The target was the YfcL protein from Alteromonadaceae, or possibly a single domain of it, and the binder was an antibody Fv with a heavy and a light chain.

Target sequence: MCESVNSDVAKQKFDDFVDATQAYLDGVVVYGNDQELFIASYLTGHFSLVGSNALGLDDYSLAALNRYMLESLEKAYANNEVQGQDQVQVSALWQRLFVEADVLA

Starting Fv: VH: QVQLVQSGAEVKKPGSSVKVSCKASGGIFPFSFIGWVRQAPGQGLEWMGVIDLGFRTTDYPQRFQGRVTITADESTATAYMELRSLRSDDTAVYYCARIKQKRRLGKLKVYWGQGTLVTVSS VL: DIQMTQSPSSLSASVGDRVTITCRASDMIYNSLNWYQHKPGEAPKLLIYSASTLQTGVPSRFSGSGSGTDFTLTINNLQPEDFATYYCQQDYGPTPSFGGGTKVEIK

The site was mostly helical. It ran from F17 to Y31, continued through E36, I39 and S48, and included L93, R96, L97 and E100 near the target's C terminus. Residues are numbered sequentially along each chain, without an antibody numbering scheme, and those not marked heavy or light belong to the target. All the structures and binding outcomes here came from a model that predicts structure, and none was measured.

The starting Fv was the first baseline. Its heavy CDR1 and CDR2 lay over Y24 and reached R96, while its heavy CDR3 brought several basic side chains toward D19 and D26. Each design was made from the baseline of the moment and compared with it.

The first design carried light D91→W, and predicted binding was essentially unchanged. The aspartate, in the light CDR3, had only grazed V30, whereas the tryptophan rested against Y31. Meanwhile heavy V50 lost touch with Y31, and heavy K100 lost both its salt bridge to D19 and its contact with A23. The gain and the losses may have cancelled, and the substitution was not kept.

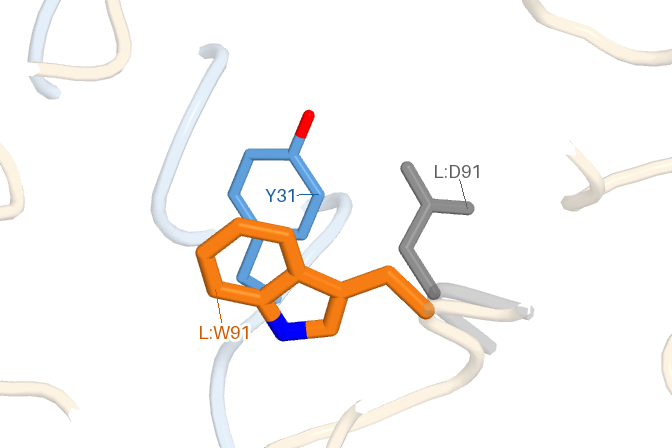
Light D91→W beside Y31, with the old binder laid onto the new pose, the old side chain in gray, the new one in orange and the target in blue. Only one of the repeated predictions is pictured each time, with dashes for its possible hydrogen bonds; the discussion ignores those that don't recur across predictions.

The next design combined heavy F33→Y, heavy L53→P and light Y92→K, and it was predicted to bind worse. Tyrosine at heavy 33 touched the same residues as the phenylalanine: Y24, G27, V28 and Y31. Light 92 remained at the fringe of V30. The proline met Y24, but the backbone hydrogen bond from heavy 53 to R96 disappeared, as did the one from heavy F55 to Y24 and the close packing of heavy K102 against D19. Proline restricts the backbone and may have distorted CDR2, although the three substitutions could not be separated.

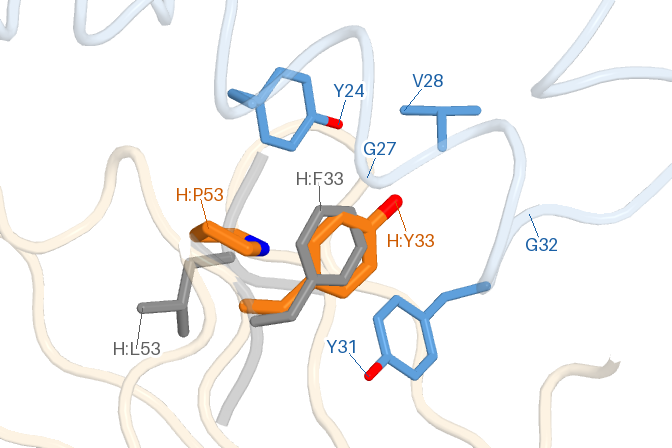
Heavy F33→Y and L53→P, shown with Y24, G27, V28, Y31 and G32.

With heavy G54→L, heavy R56→W and light D91→L, the predicted effect was strongly negative. The model could no longer place the Fv reliably, so there were no new contacts to read. In the baseline, heavy G54 had hydrogen-bonded to R96 through its backbone, and heavy R56 had lain against that same arginine despite their like charges. Two bulky hydrophobic side chains may have crowded this turn, though a contribution from light 91 could not be excluded.

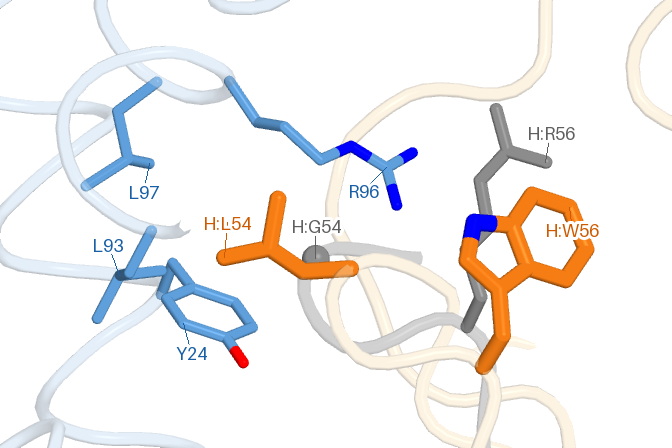
Heavy G54→L and R56→W, shown with Y24, L93, R96 and L97.

Heavy F33→K, made alone, was predicted to weaken binding severely. The phenylalanine in CDR1 had sat among Y24, G27, V28 and Y31, and with lysine no dependable pose emerged. Because glycine has no side chain, G27 leaves room on the helix for a flat ring between the tyrosines. Lysine probably filled that space poorly and brought a charge into largely nonpolar surroundings.

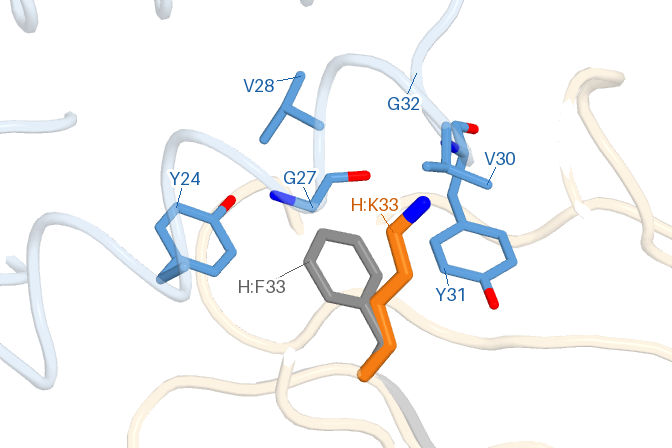
Heavy F33→K laid onto the earlier design's pose, with Y24, G27, V28, V30, Y31 and G32.

When heavy F33→Y was paired with heavy Q101→E, the modelled interface deteriorated sharply. Again the position of the Fv was uncertain. The glutamine had lain over G27 and V30, so a glutamate there would have been near D26 and might have been repelled. The tyrosine's hydroxyl might also have suited its nonpolar site poorly, but neither substitution was tested alone.

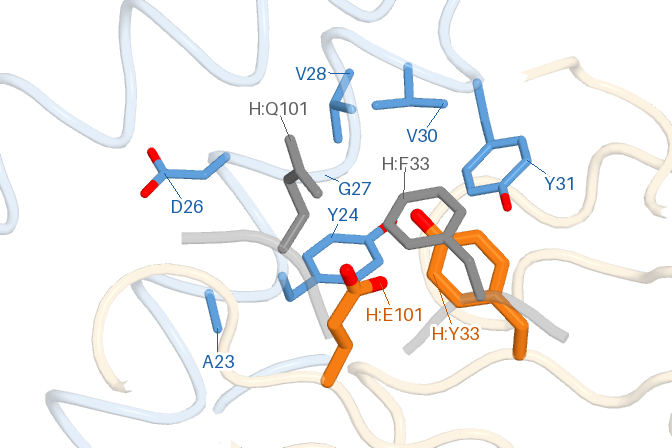
Heavy F33→Y and Q101→E, with the target helix from A23 to Y31.

Heavy P30→I together with heavy K102→R was predicted to strengthen binding. The proline had made no consistent contact with the target, while the isoleucine reached R96, L97 and E100, and nearby heavy I28 picked up L104. Arginine at heavy 102 preserved the lysine's salt bridge to D19 and its contact with A23. The extra nonpolar contact from CDR1 was the more visible change, but the credit belonged to the pair. Both substitutions entered the new baseline.

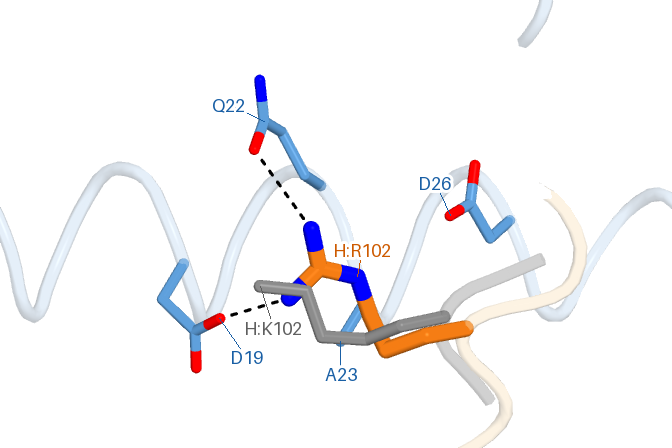
Heavy K102→R, shown with D19, Q22, A23 and D26.

For heavy G54→N with heavy R56→D, the predicted effect was negative. The asparagine touched Y24, L93 and R96, and hydrogen-bonded to R96. An aspartate at heavy 56 might have seemed a natural partner for R96, yet it made no lasting contact where the longer arginine had. Heavy F55 also lost its backbone hydrogen bond to Y24. As with the earlier substitutions at these positions, the turn may have needed its glycine, its arginine or both.

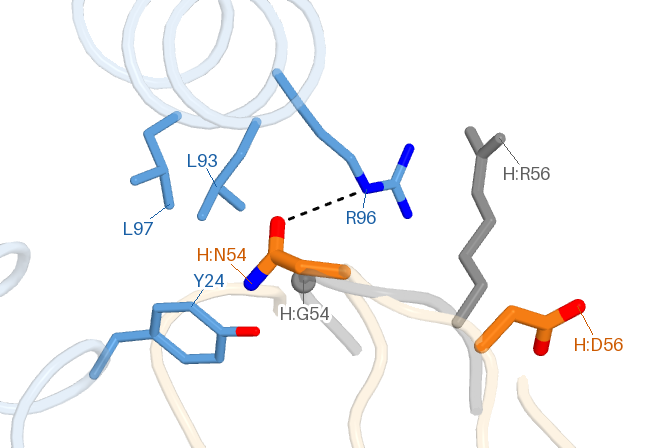
Heavy G54→N and R56→D, shown with Y24, L93, R96 and L97.

With heavy F31→K alone, the modelled interface improved. In the baseline, this phenylalanine had contacted F17, A20, T21, Y24, L97 and E100. The lysine kept A20, Y24 and L97 and added hydrogen bonds to T21 and to the backbone of L97. Its hydrocarbon stem could evidently do part of the ring's job, while its amino group found polar partners that a ring could not use. That apparently outweighed the lost contacts, including the one between heavy I28 and L104, and this design became the baseline.

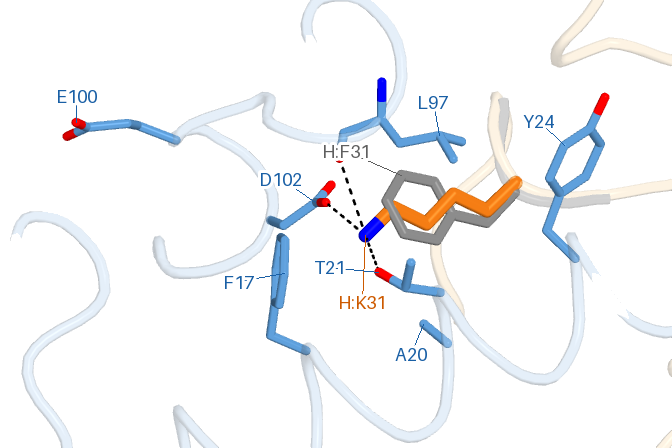
Heavy F31→K, shown with F17, A20, T21, Y24, L97, E100 and D102.

A design with heavy K31→D, F55→L and R103→E was predicted to bind far worse. It gave no trustworthy pose, so only the old contacts offered clues. Aspartate was too short to mimic the lysine and could not donate its hydrogen bonds. Leucine replaced a ring that had nestled among V28, E36, I39 and L93. Glutamate put a negative charge where heavy R103 had lain along D26 and V29. Any of these could have contributed.

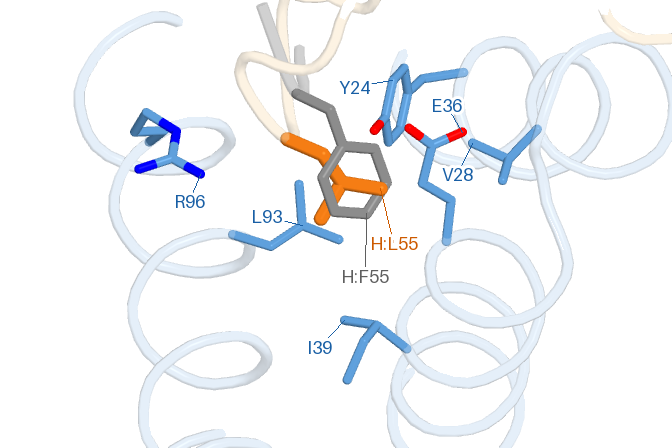
Heavy F55→L, shown with Y24, V28, E36, I39, L93 and R96.

Heavy I99→T left predicted binding about where it was. The isoleucine had leaned on Y31, and the smaller threonine only brushed it, while light D91 settled against V30. The isoleucine's contact therefore seemed either modest in value or easily compensated. The baseline kept I99.

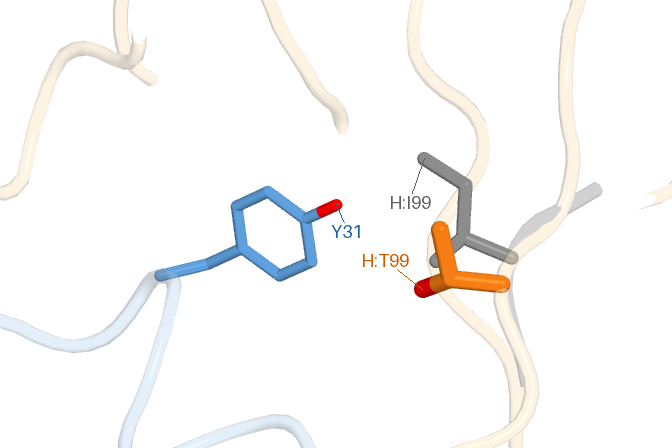
Heavy I99→T beside Y31.

The predicted effect of heavy K100→N was also neutral. The asparagine gave up the lysine's salt bridge to D19 and scarcely reached A23, and heavy Q101 drew away from D26. However, heavy R102 gained a salt bridge to D26. With several basic residues in this loop, one could perhaps make up for another. The substitution was not carried forward.

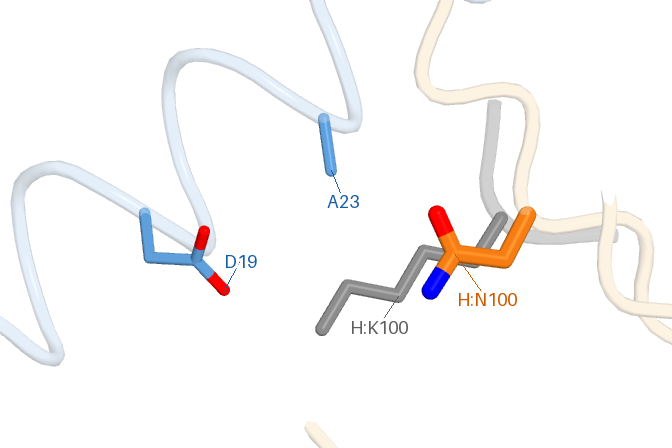
Heavy K100→N, shown with D19 and A23.

Heavy D52→F, heavy Q101→H and light P94→Y together were predicted to weaken binding greatly. The aspartate had hydrogen-bonded to Y24, despite lying near the like charge of E36. The phenylalanine left Y24 for Y31, G32 and E36. The histidine touched only V30, where glutamine had also covered D26 and G27. The light-chain tyrosine reached G32, N33 and D34, hydrogen-bonding to the last, while heavy W47 lost Y31. Other contacts appeared too, including a bond from the heavy G54 backbone to Y24, but the larger side chains seemed to have displaced the Fv from a better fit.

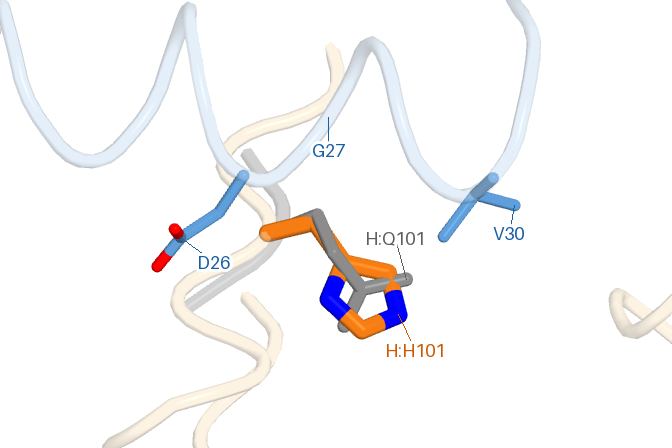
Heavy Q101→H, shown with D26, G27 and V30.

For heavy L53→N, I99→F and Q101→H, the model predicted stronger binding. Asparagine retained the backbone hydrogen bond from heavy 53 to R96, and phenylalanine maintained the contact of heavy 99 with Y31. This time the histidine covered D26, G27 and V30 and also reached Y31, forming a hydrogen bond to it. The same histidine had thus behaved quite differently in different company. A closer aromatic and polar fit around Y31 was a plausible explanation, though no single substitution could claim it. All three went into the baseline.

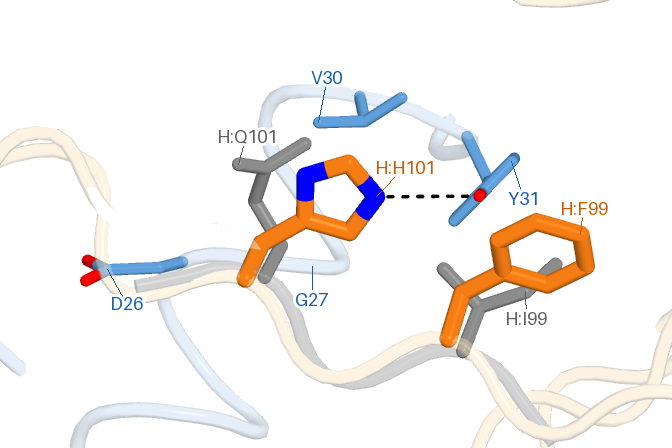
Heavy Q101→H and I99→F, shown with D26, G27, V30 and Y31.

The modelled interface deteriorated badly with heavy F99→R, heavy H101→S and light P96→E. The arginine and glutamate both still touched Y31, and the glutamate even hydrogen-bonded to it. But the serine made only glancing contact with Q22, A23 and D26, abandoning the histidine's hold on the helix, and heavy W47 lost Y31. Surrounding that tyrosine with charges while removing neighbouring rings probably cost more than the new bond returned.

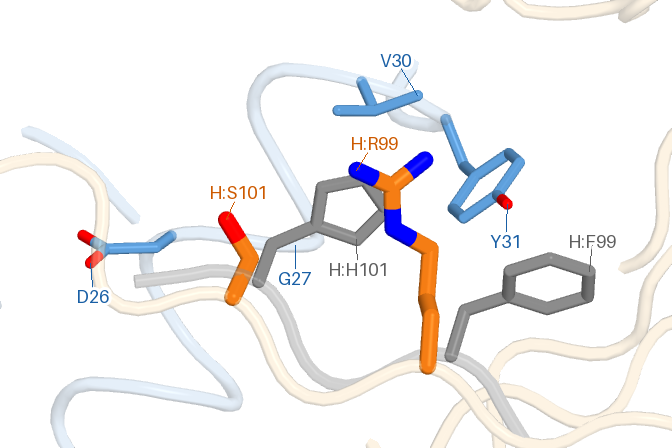
Heavy H101→S and F99→R, shown with D26, G27, V30 and Y31.

Heavy F33→M was predicted to weaken binding. Methionine reached the same Y24, G27, V28 and Y31, and the only loss elsewhere was between heavy R102 and Q22, so the contacts did little to explain the result. A flexible chain may simply have fitted between the tyrosines less well than a rigid ring.

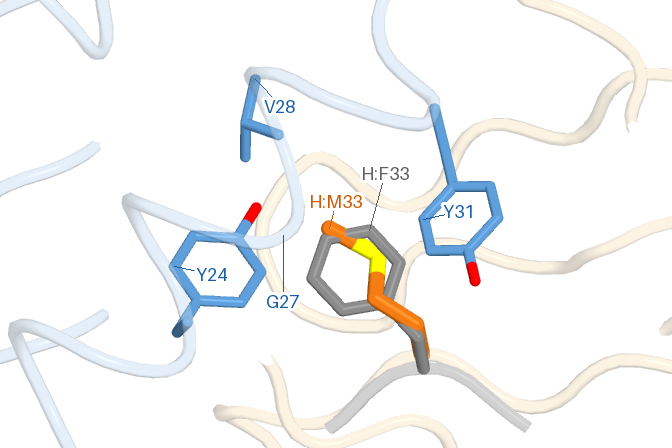
Heavy F33→M, shown with Y24, G27, V28 and Y31.

The best design overall was therefore the baseline carrying heavy P30→I, F31→K, L53→N, I99→F, Q101→H and K102→R, with the light chain unchanged. It had a confidently modelled interface and was predicted to bind far better than the starting Fv.

Final Fv: VH: QVQLVQSGAEVKKPGSSVKVSCKASGGIFIKSFIGWVRQAPGQGLEWMGVIDNGFRTTDYPQRFQGRVTITADESTATAYMELRSLRSDDTAVYYCARFKHRRRLGKLKVYWGQGTLVTVSS VL: DIQMTQSPSSLSASVGDRVTITCRASDMIYNSLNWYQHKPGEAPKLLIYSASTLQTGVPSRFSGSGSGTDFTLTINNLQPEDFATYYCQQDYGPTPSFGGGTKVEIK

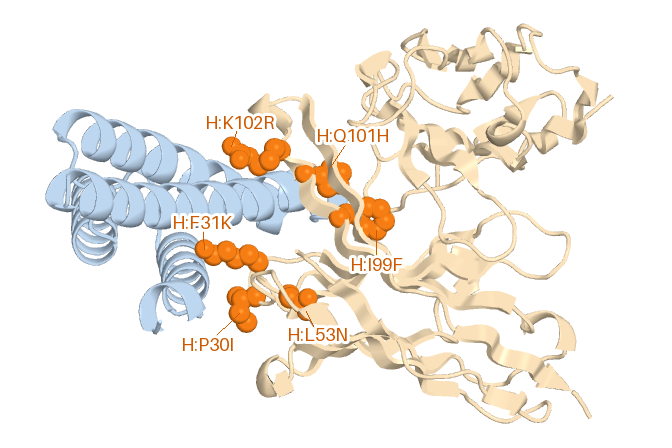
The whole final complex, with the target in pale blue, the binder in pale orange and the side chains that differ from the start as orange spheres.

For this target, the predictions favored an aromatic core around Y24, G27, V28 and Y31. Phenylalanine at heavy 33 had the clearest support, since lysine and methionine each did worse alone, and both designs with tyrosine also fell behind. The best design placed heavy F55 against V28, I39 and L93, and enclosed Y31 with heavy W47, V50, F99 and H101 and light P96, although the evidence for these came from contacts and combined substitutions.

Around that core, the predictions favored a long hydrogen-bond donor at heavy 31 for T21 and the L97 backbone. The best design also had a nonpolar side chain at heavy 30 near R96, and a basic CDR3 facing D19 and D26, within which heavy K100 appeared replaceable. Its CDR2 kept heavy D52, G54 and R56, with hydrogen bonds to Y24 and R96. The things to avoid, mostly inferred from combined substitutions, were proline or added bulk in that turn, acids facing D26, and charges crowded around Y31.